Scientist: An arginine in a target loop sits between acidic heavy-chain residues and hydrophobic light-chain residues of our antibody Fv. The target is putative molybdopterin converting factor, subunit 1, from Lentilactobacillus parafarraginis.

Target sequence: MMEVPIKLFAMLQEQLGPEVVISLPDSVTPSLIKTAMATVYPTAKASIDTARVAINQTFAVENQRYRLTAHDEVAIIPPVSGG

Starting design: VH: EVKLHQSGAELVNPGASVKISCKAPGYSITKDATEWVKQRPGHGLEWIGEIYALYGFTNYNEKFKDKATFTADTSSNTAYMQLSSLTSDDSAVYYCAKDEITYWGQGTTVTVSS VL: DIELTQSPSSMYASLGERVTITCKASQDINDMLNWFQQKPGKSPKTLIYHASNLKDGVPSRFSGSGSGQDYSLIISSLEFEDMGIYYCLQFFSLPFTFGGGTKLELK

Here is the predicted structure of the unmutated complex.
Amino acid sequence: MMEVPIKLFAMLQEQLGPEVVISLPDSVTPSLIKTAMATVYPTAKASIDTARVAINQTFAVENQRYRLTAHDEVAIIPPVSGG
Amino acid sequence: EVKLHQSGAELVNPGASVKISCKAPGYSITKDATEWVKQRPGHGLEWIGEIYALYGFTNYNEKFKDKATFTADTSSNTAYMQLSSLTSDDSAVYYCAKDEITYWGQGTTVTVSS
Amino acid sequence: DIELTQSPSSMYASLGERVTITCKASQDINDMLNWFQQKPGKSPKTLIYHASNLKDGVPSRFSGSGSGQDYSLIISSLEFEDMGIYYCLQFFSLPFTFGGGTKLELK
């Protein structure tokens, strides 16, 4: 278990602020990160569900496992034309 | 050394269900995923799927998505796998594993009788 | 799905021999590969994790090497207790997949 800062943008930033901290296992997938966020912040679930996860400024591959360290940067990036 | 303890062997009728438990004293089930693995005699090892107990998040191997259901009880520090609609193809040894499959349970033998 | 091809599928070796077992992945798996030993009637025992790290309590005659798609388990000097079946596992991409196994028997 580690406490991971999650950078937020656009409507997620407006709803929750520029950064939140959530508990994650050391080894994660993008879907796990989004599920954890939606569990901690259920009112943002719709916005989280449409967003993509980025790790170290690269969009994460959906079925790929990532072993996070304290040096890794995690972001949740909503679609640009959320309408 | 992490020691995983699984529930005992099961002898069951076709069409029944079984629920296998997995716990590790002193190792929180919320620390990482609990992985589930099937081994049939003469058939290598197959990953069934995983559960992250903290968030109730599951990933299933497509092959097993209609066969296995994962749950966890954080208050008892126990992960579970339920196997449903059992057939002879489900007769196997089932393992739980932790820490990216570096710690293994002792295995649970399921035998589906005729 | 990532396929792991183990070679050989079975082999005989003499005590004291150097044994090499290989595992080839169908794509780069970034060293996210474990090696296990399984003896009849027992659960798998982890020997090597993350391609090259020796698990605590495993004899130093075992080692792991490789990167990318090509990985090896090496036993520097075979002992009688090393008989069994050896498996590799990738945990880079879902679904996780195992190699088909290598049965190691003594001459």
């Amino acid at each position: 278990m580690m406490e991971v800062p999650i950078k937020l943008f656009a409507m997620l930033q407006e709803q929750l602020g520029p950064e939140v901290v959530i508990s994650l296992p050391d080894s994660v997938t993008p879907s796990l990160i989004k599920t954890a966020m939606a569990t901690v912040y259920p009112t943002a679930k719709a916005s989280i569900d449409t967003a993509r996860v980025a790790i170290n400024q690269t969009f994460a591959v959906e079925n790929q496992r990532y072993r996070l360290t304290a040096h890794d940067e995690v972001a949740i990036i909503p679609p640009v034309s959320g309408g | 050394e992490v020691k995983l303890h699984q529930s005992g062997a099961e002898l069951v009728n076709p069409g029944a269900s079984v629920k296998i438990s997995c716990k590790a004293p002193g190792y929180s089930i919320t620390k990482d995923a609990t992985e589930w693995v099937k081994q049939r005699p003469g058939h290598g090892l197959e990953w069934i799927g995983e559960i992250y107990a903290l968030y109730g998040f599951t990933n299933y191997n497509e092959k097993f998505k209609d066969k296995a259901t994962f749950t966890a009880d954080t208050s008892s520090n126990t992960a579970y796998m339920q196997l449903s609609s059992l057939t002879s193809d489900d007769s196997a040894v089932y393992y739980c594993a932790k820490d990216e499959i570096t710690y293994w349970g002792q295995g649970t033998t399921v035998t589906v009788s005729s | 799905d990532i396929e792991l091809t183990q070679s050989p599928s079975s082999m005989y070796a003499s005590l004291g021999e150097r044994v090499t077992i290989t595992c080839k992945a169908s794509q780069d798996i970034n060293d996210m590969l474990n090696w296990f030993q399984q003896k009849p009637g027992k659960s798998p025992k982890t020997l090597i994790y993350h391609a090259s790290n020796l698990k605590d309590g495993v004899p130093s005659r075992f080692s792991g090497s490789g990167s990318g798609q090509d990985y090896s388990l090496i036993i520097s000097s075979l002992e009688f207790e090393d008989m069994g079946i050896y498996y590799c596992l990738q945990f880079f991409s879902l679904p996780f997949t195992f190699g088909g196994g290598t049965k190691l028997e003594l001459k």

Colleague: That is target R65, numbering sequentially along each chain rather than by an antibody scheme. It forms salt bridges with heavy E35 and E50, hydrogen-bonds to heavy Y52, and rests against light M32 and F96. All structures and outcomes here are computed, not measured.

Scientist: The first trial is S to D at position 93 in light CDR3, where serine grazes target N63. What consequence does that have for binding?

Colleague: Predicted binding becomes weaker. Aspartate also only grazes N63. Salt bridges appear elsewhere, but light F92 and L94 lose their backbone hydrogen bonds to target R65 and N63, suggesting a disturbed loop. The starting design remains the parent, our best so far.

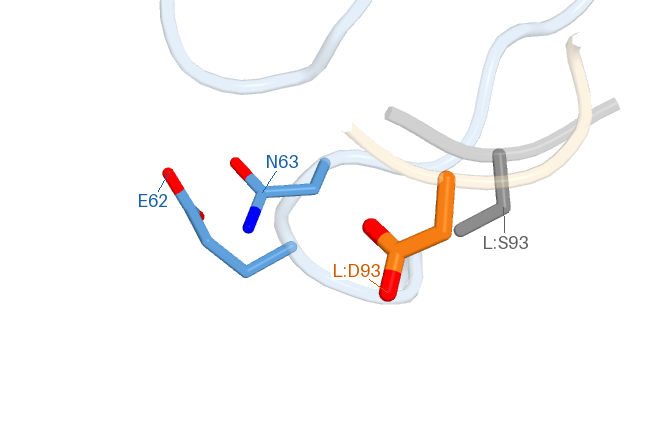
Light S to D at position 93, with the old side chain gray, the new one orange, and target E62 and N63 blue. In every panel, a dashed line is a polar contact in that particular model; the text counts only contacts that most of the models share.

Scientist: Heavy L54, in CDR2, lies against target M1. Is L to R at position 54 a gain-of-binding mutation?

Colleague: No, it is predicted to lose binding. Arginine still meets M1, but heavy Y52 loses its hydrogen bond to the target S27 backbone, which may contribute.

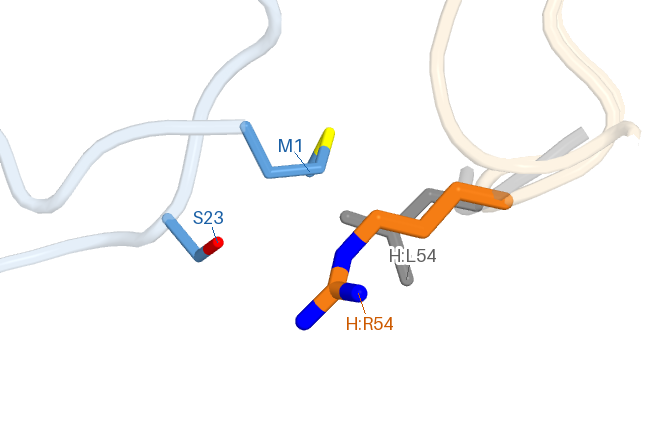
Heavy L to R at position 54, with target M1 and S23.

Scientist: Neighbouring heavy Y55 hydrogen-bonds to the target S23 backbone and contacts S23, A36 and T39. What does Y to R at position 55 do to affinity?

Colleague: It greatly reduces predicted affinity. No reliable pose emerges, so the new contacts are unknown. A flexible, charged side chain may suit this uncharged patch poorly.

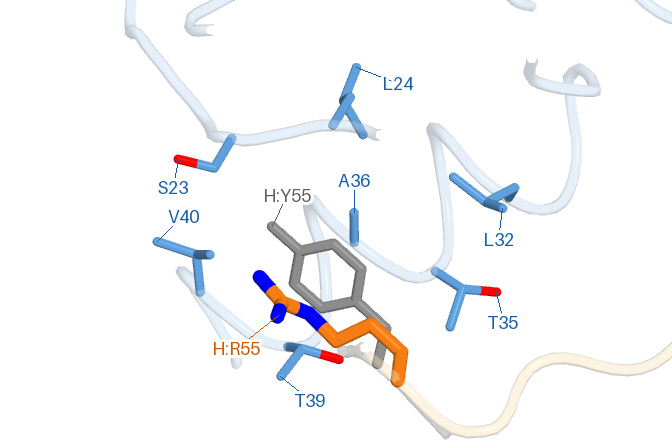
Heavy Y to R at position 55, with target S23, L32, A36 and T39.

Scientist: Categorise light S to G at position 93, replacing the serine that brushes target N63.

Colleague: Roughly affinity-neutral in the prediction, so the parent stays. Glycine still skims N63. Heavy E100 replaces E35 in pairing with target R65, and light H50 engages target R67, perhaps offsetting lost contacts with target S27.

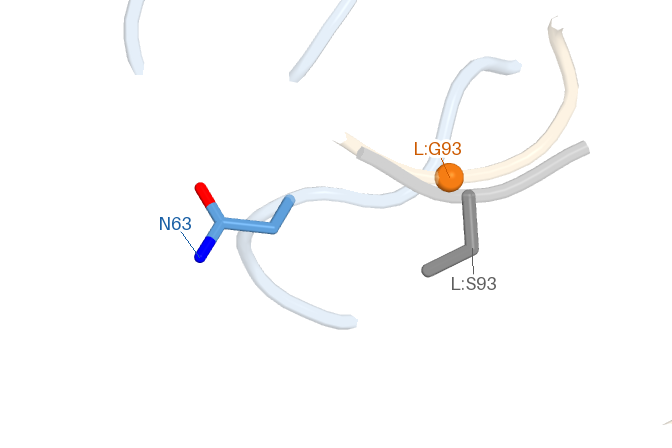
Light S to G at position 93, with target N63.

Scientist: Heavy G56, in CDR2, has no lasting target contact. How does G to N at position 56 affect binding?

Colleague: Predicted binding becomes stronger, and this becomes the parent. Asparagine has no lasting contact either, so the contacts don't explain the gain.

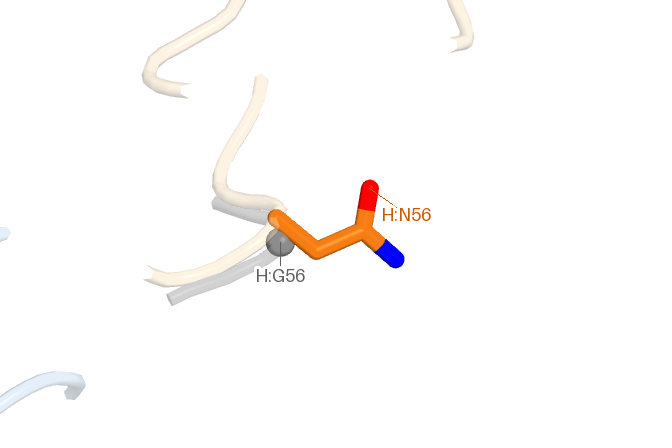
Heavy G to N at position 56, with no target residue near enough to draw.

Scientist: Light S93 now grazes target N63 and Q64. Does S to V at position 93 gain binding?

Colleague: No, modelled binding is about level, and serine stays. Valine only brushes N63, apparently adding little, while some heavy-chain contacts with target S27 and R65 drop away.

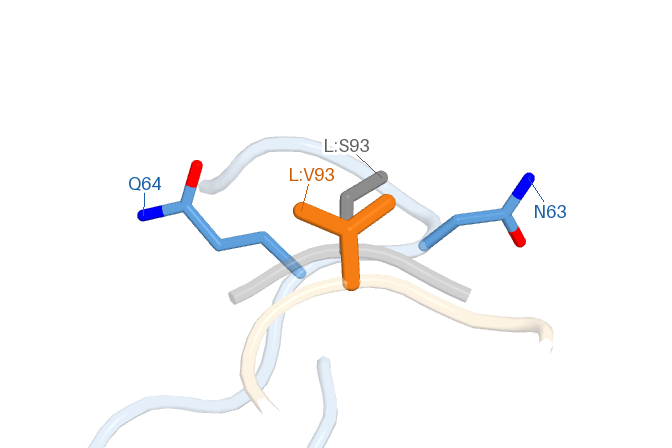
Light S to V at position 93, with target N63 and Q64.

Scientist: What does heavy Y to Q at position 55 do to affinity? The tyrosine bonds to the target S23 backbone and leans on helix residues A36 and T39.

Colleague: It reduces predicted affinity. Glutamine touches target L32 instead. Although capable of hydrogen bonding, it seems unable to span strand and helix as tyrosine does.

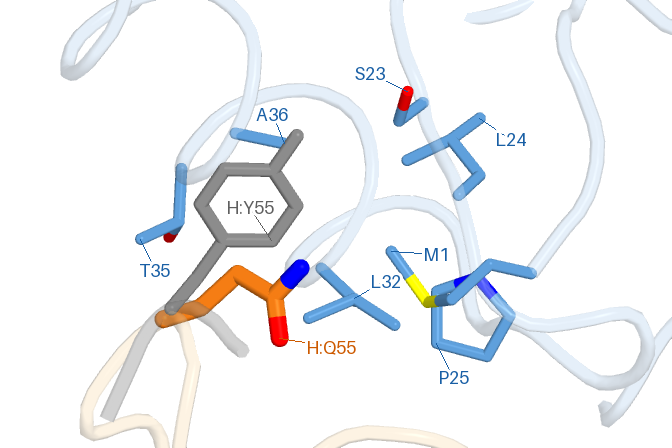
Heavy Y to Q at position 55, with target S23, L32 and A36.

Scientist: Categorise heavy Y to L at position 55, with those same tyrosine contacts at stake.

Colleague: Strongly affinity-reducing, as modelled. Leucine reaches target L32 and A36 but misses S23 and T39, so hydrophobicity alone appears insufficient.

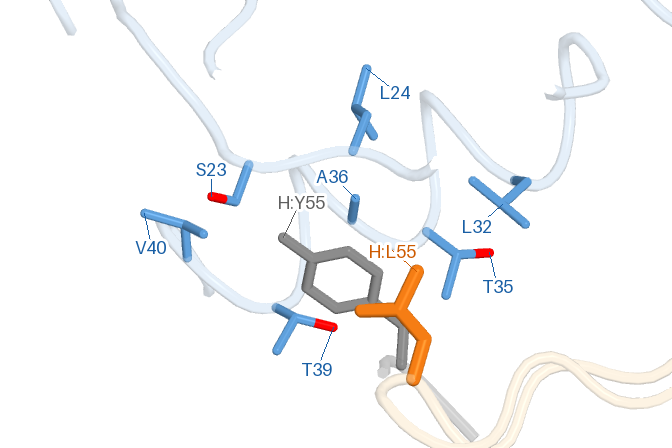
Heavy Y to L at position 55, with target S23, L32, A36 and T39.

Scientist: Light F92, in CDR3, rests on target Q64 and pairs backbone to backbone with R65. What follows from F to Y at position 92?

Colleague: Predicted binding is essentially unchanged, so phenylalanine stays. Tyrosine keeps those contacts and adds a hydrogen bond to Q64, which may merely replace one with water.

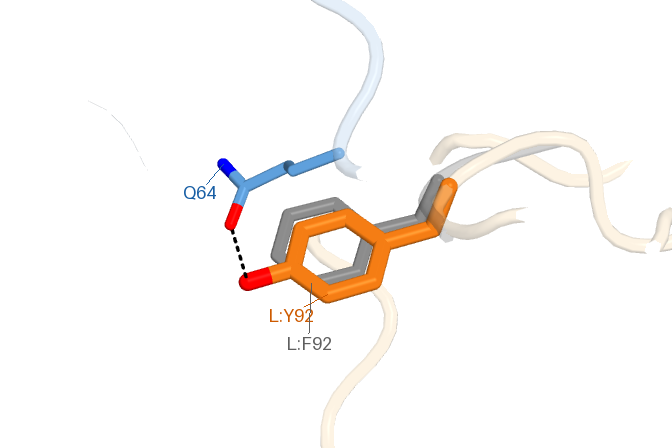
Light F to Y at position 92, with target Q64.

Scientist: Heavy S28, in CDR1, makes no persistent target contact. Should S to D at position 28 count as a gain?

Colleague: No, it is predicted to be about neutral and isn't kept. Aspartate doesn't engage the target either, probably leaving its charge without a partner. Heavy E100 stops packing against target S27, at no evident cost.

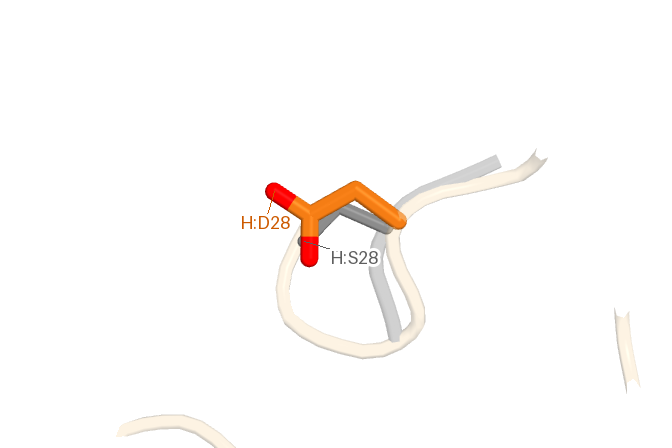
Heavy S to D at position 28, with no target residue near enough to draw.

Scientist: Heavy E100, in CDR3, touches and hydrogen-bonds to target S27 and forms a salt bridge with R67. What does E to D at position 100 do to affinity?

Colleague: It raises predicted affinity and joins heavy N56 in the parent. Aspartate gives up the S27 packing, keeps the hydrogen bond, and pairs with both R65 and R67. Heavy D99 also pairs with R67, and heavy L54 reaches target L24. The shorter side chain probably places its charge better between the arginines.

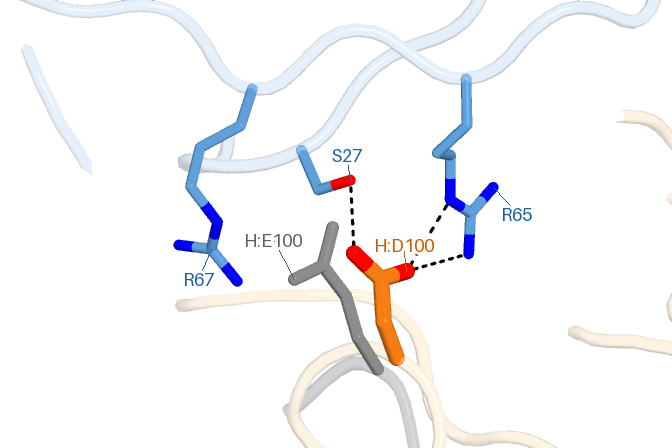
Heavy E to D at position 100, with target S27, R65 and R67.

Scientist: Categorise D to P at position 32 in heavy CDR1, where aspartate skims target P25.

Colleague: Affinity-reducing, by prediction. Proline makes no stable contact. Heavy K31 loses its salt bridge to target D26, and heavy L54 and Y55 lose target L24 and L32, respectively. Proline's constrained backbone may distort the loop and its neighbours.

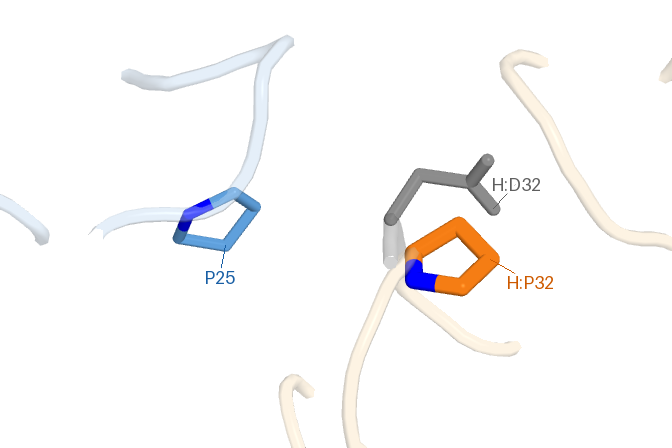
Heavy D to P at position 32, with target P25.

Scientist: This trial combines heavy F to I at position 57 with light F to P at position 96. Heavy F57 covers target helix residues S31, L32 and T35, while light F96 flanks target R65. What happens to binding?

Colleague: Predicted binding weakens. Isoleucine keeps L32 and T35 but loses S31, proline scarcely reaches R65, and other contacts shift both ways. Losing either ring could be responsible.

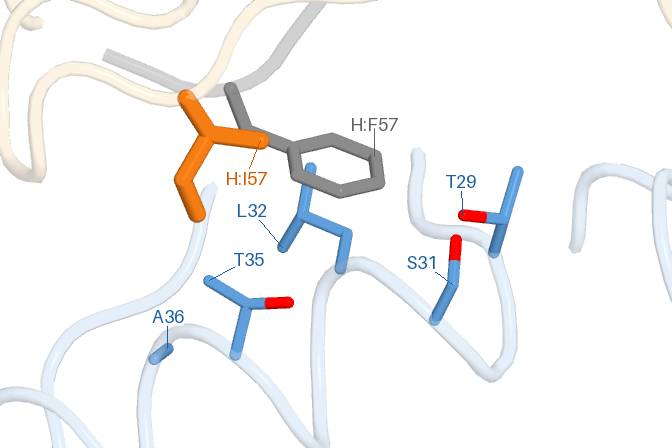
Heavy F to I at position 57, with target S31, L32 and T35.

Scientist: Heavy K31 holds target D26 through a salt bridge and a backbone hydrogen bond, and heavy F57 covers the helix. Do K to Y at position 31 and F to L at position 57 together gain binding?

Colleague: No, the predicted loss is large. Tyrosine trades D26 for target M1, leucine retains only target L32, and heavy L54 and Y55 lose packing. Lost charge pairing and reduced helix coverage may both matter.

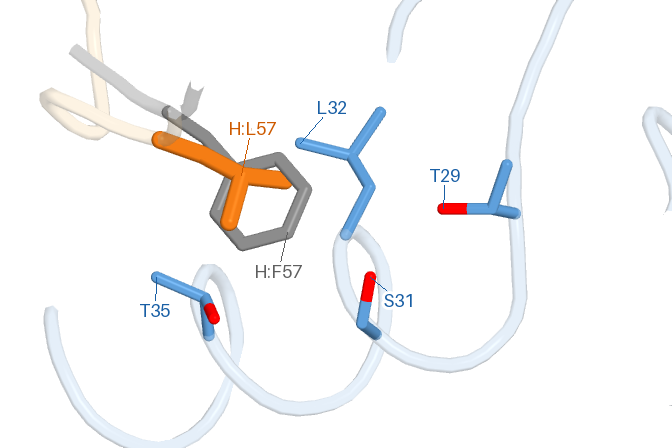
Heavy F to L at position 57, with target S31, L32 and T35.

Scientist: What do heavy Y to N at position 55 and F to L at position 57 do to affinity? Here the tyrosine contacts target S23, L32, A36 and T39, and the phenylalanine S31, L32 and T35.

Colleague: They sharply reduce predicted affinity. Asparagine touches only T35, leucine keeps S31 and L32, and salt bridges from heavy K31 and D99 disappear. The loss fits the other tyrosine replacements, though neither mutation is isolated.

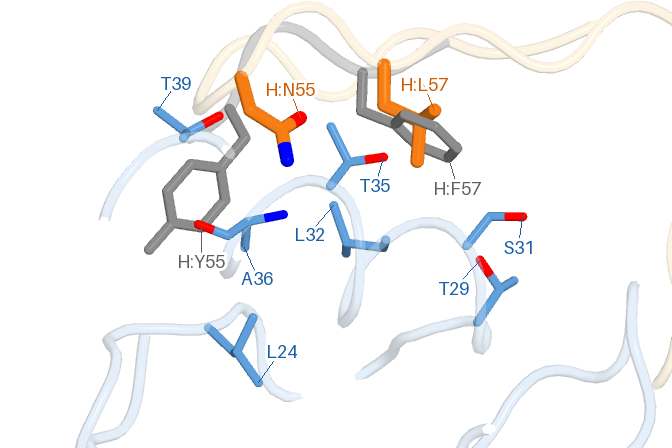
Heavy Y to N at position 55 and F to L at position 57, with target S31, L32, T35 and A36.

Scientist: Categorise heavy F to H at position 57 with light S to M at position 93. The phenylalanine lies on target S31, L32 and T35, and the serine grazes N63 and Q64.

Colleague: Affinity-enhancing in the prediction, and both are kept. Histidine preserves the helix packing and hydrogen-bonds to S31, T35 and the L32 backbone, although heavy Y55 loses L32. Methionine settles against target V61, N63 and Q64. A polar ring plausibly suits the helix's hydroxyl groups, and a longer side chain reaches the loop, but their contributions can't be separated.

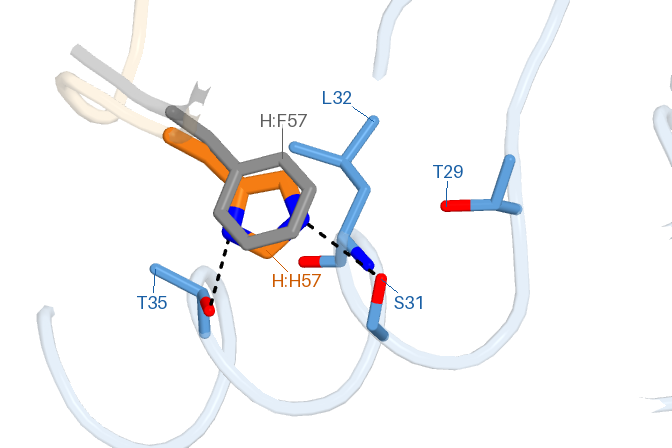
Heavy F to H at position 57, with target S31, L32 and T35.

Scientist: Which design is best overall?

Colleague: That one, carrying heavy N56, H57 and D100 with light M93. It is predicted to bind far better than the start.

Final design: VH: EVKLHQSGAELVNPGASVKISCKAPGYSITKDATEWVKQRPGHGLEWIGEIYALYNHTNYNEKFKDKATFTADTSSNTAYMQLSSLTSDDSAVYYCAKDDITYWGQGTTVTVSS VL: DIELTQSPSSMYASLGERVTITCKASQDINDMLNWFQQKPGKSPKTLIYHASNLKDGVPSRFSGSGSGQDYSLIISSLEFEDMGIYYCLQFFMLPFTFGGGTKLELK

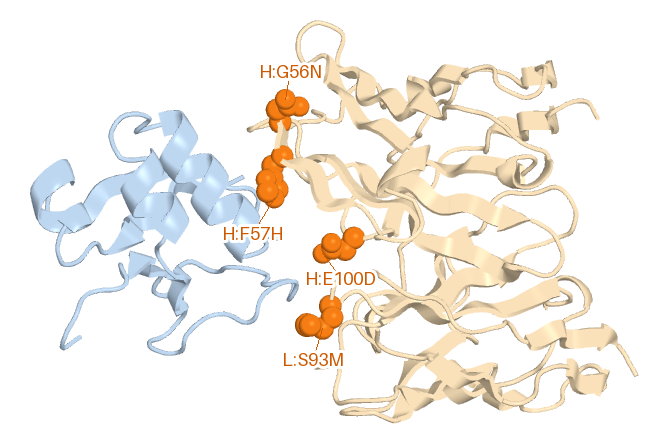
The final complex, with the target pale blue, the binder pale orange, and changed side chains as orange spheres.

Scientist: What does this target want from a binder?

Colleague: The predictions favor acidic residues around target R65 and R67: heavy E35, E50, D99 and D100, with aspartate preferred to glutamate at 100. Heavy Y52 and light M32 and F96 enclose R65, while light F92 and L94 bond to that loop's backbone.

They also favor tyrosine at heavy 55 to span strand and helix, leucine over arginine at heavy 54, and asparagine at heavy 56 for reasons the contacts leave open. A polar ring at heavy 57 and a long hydrophobic side chain at light 93 are favored as a pair.

They argue against replacing heavy Y55, or putting aspartate at light 93 or proline at heavy 32. Aliphatic residues at heavy 57, tyrosine at heavy 31 and proline at light 96 also fare poorly, though that evidence comes only from combined mutations.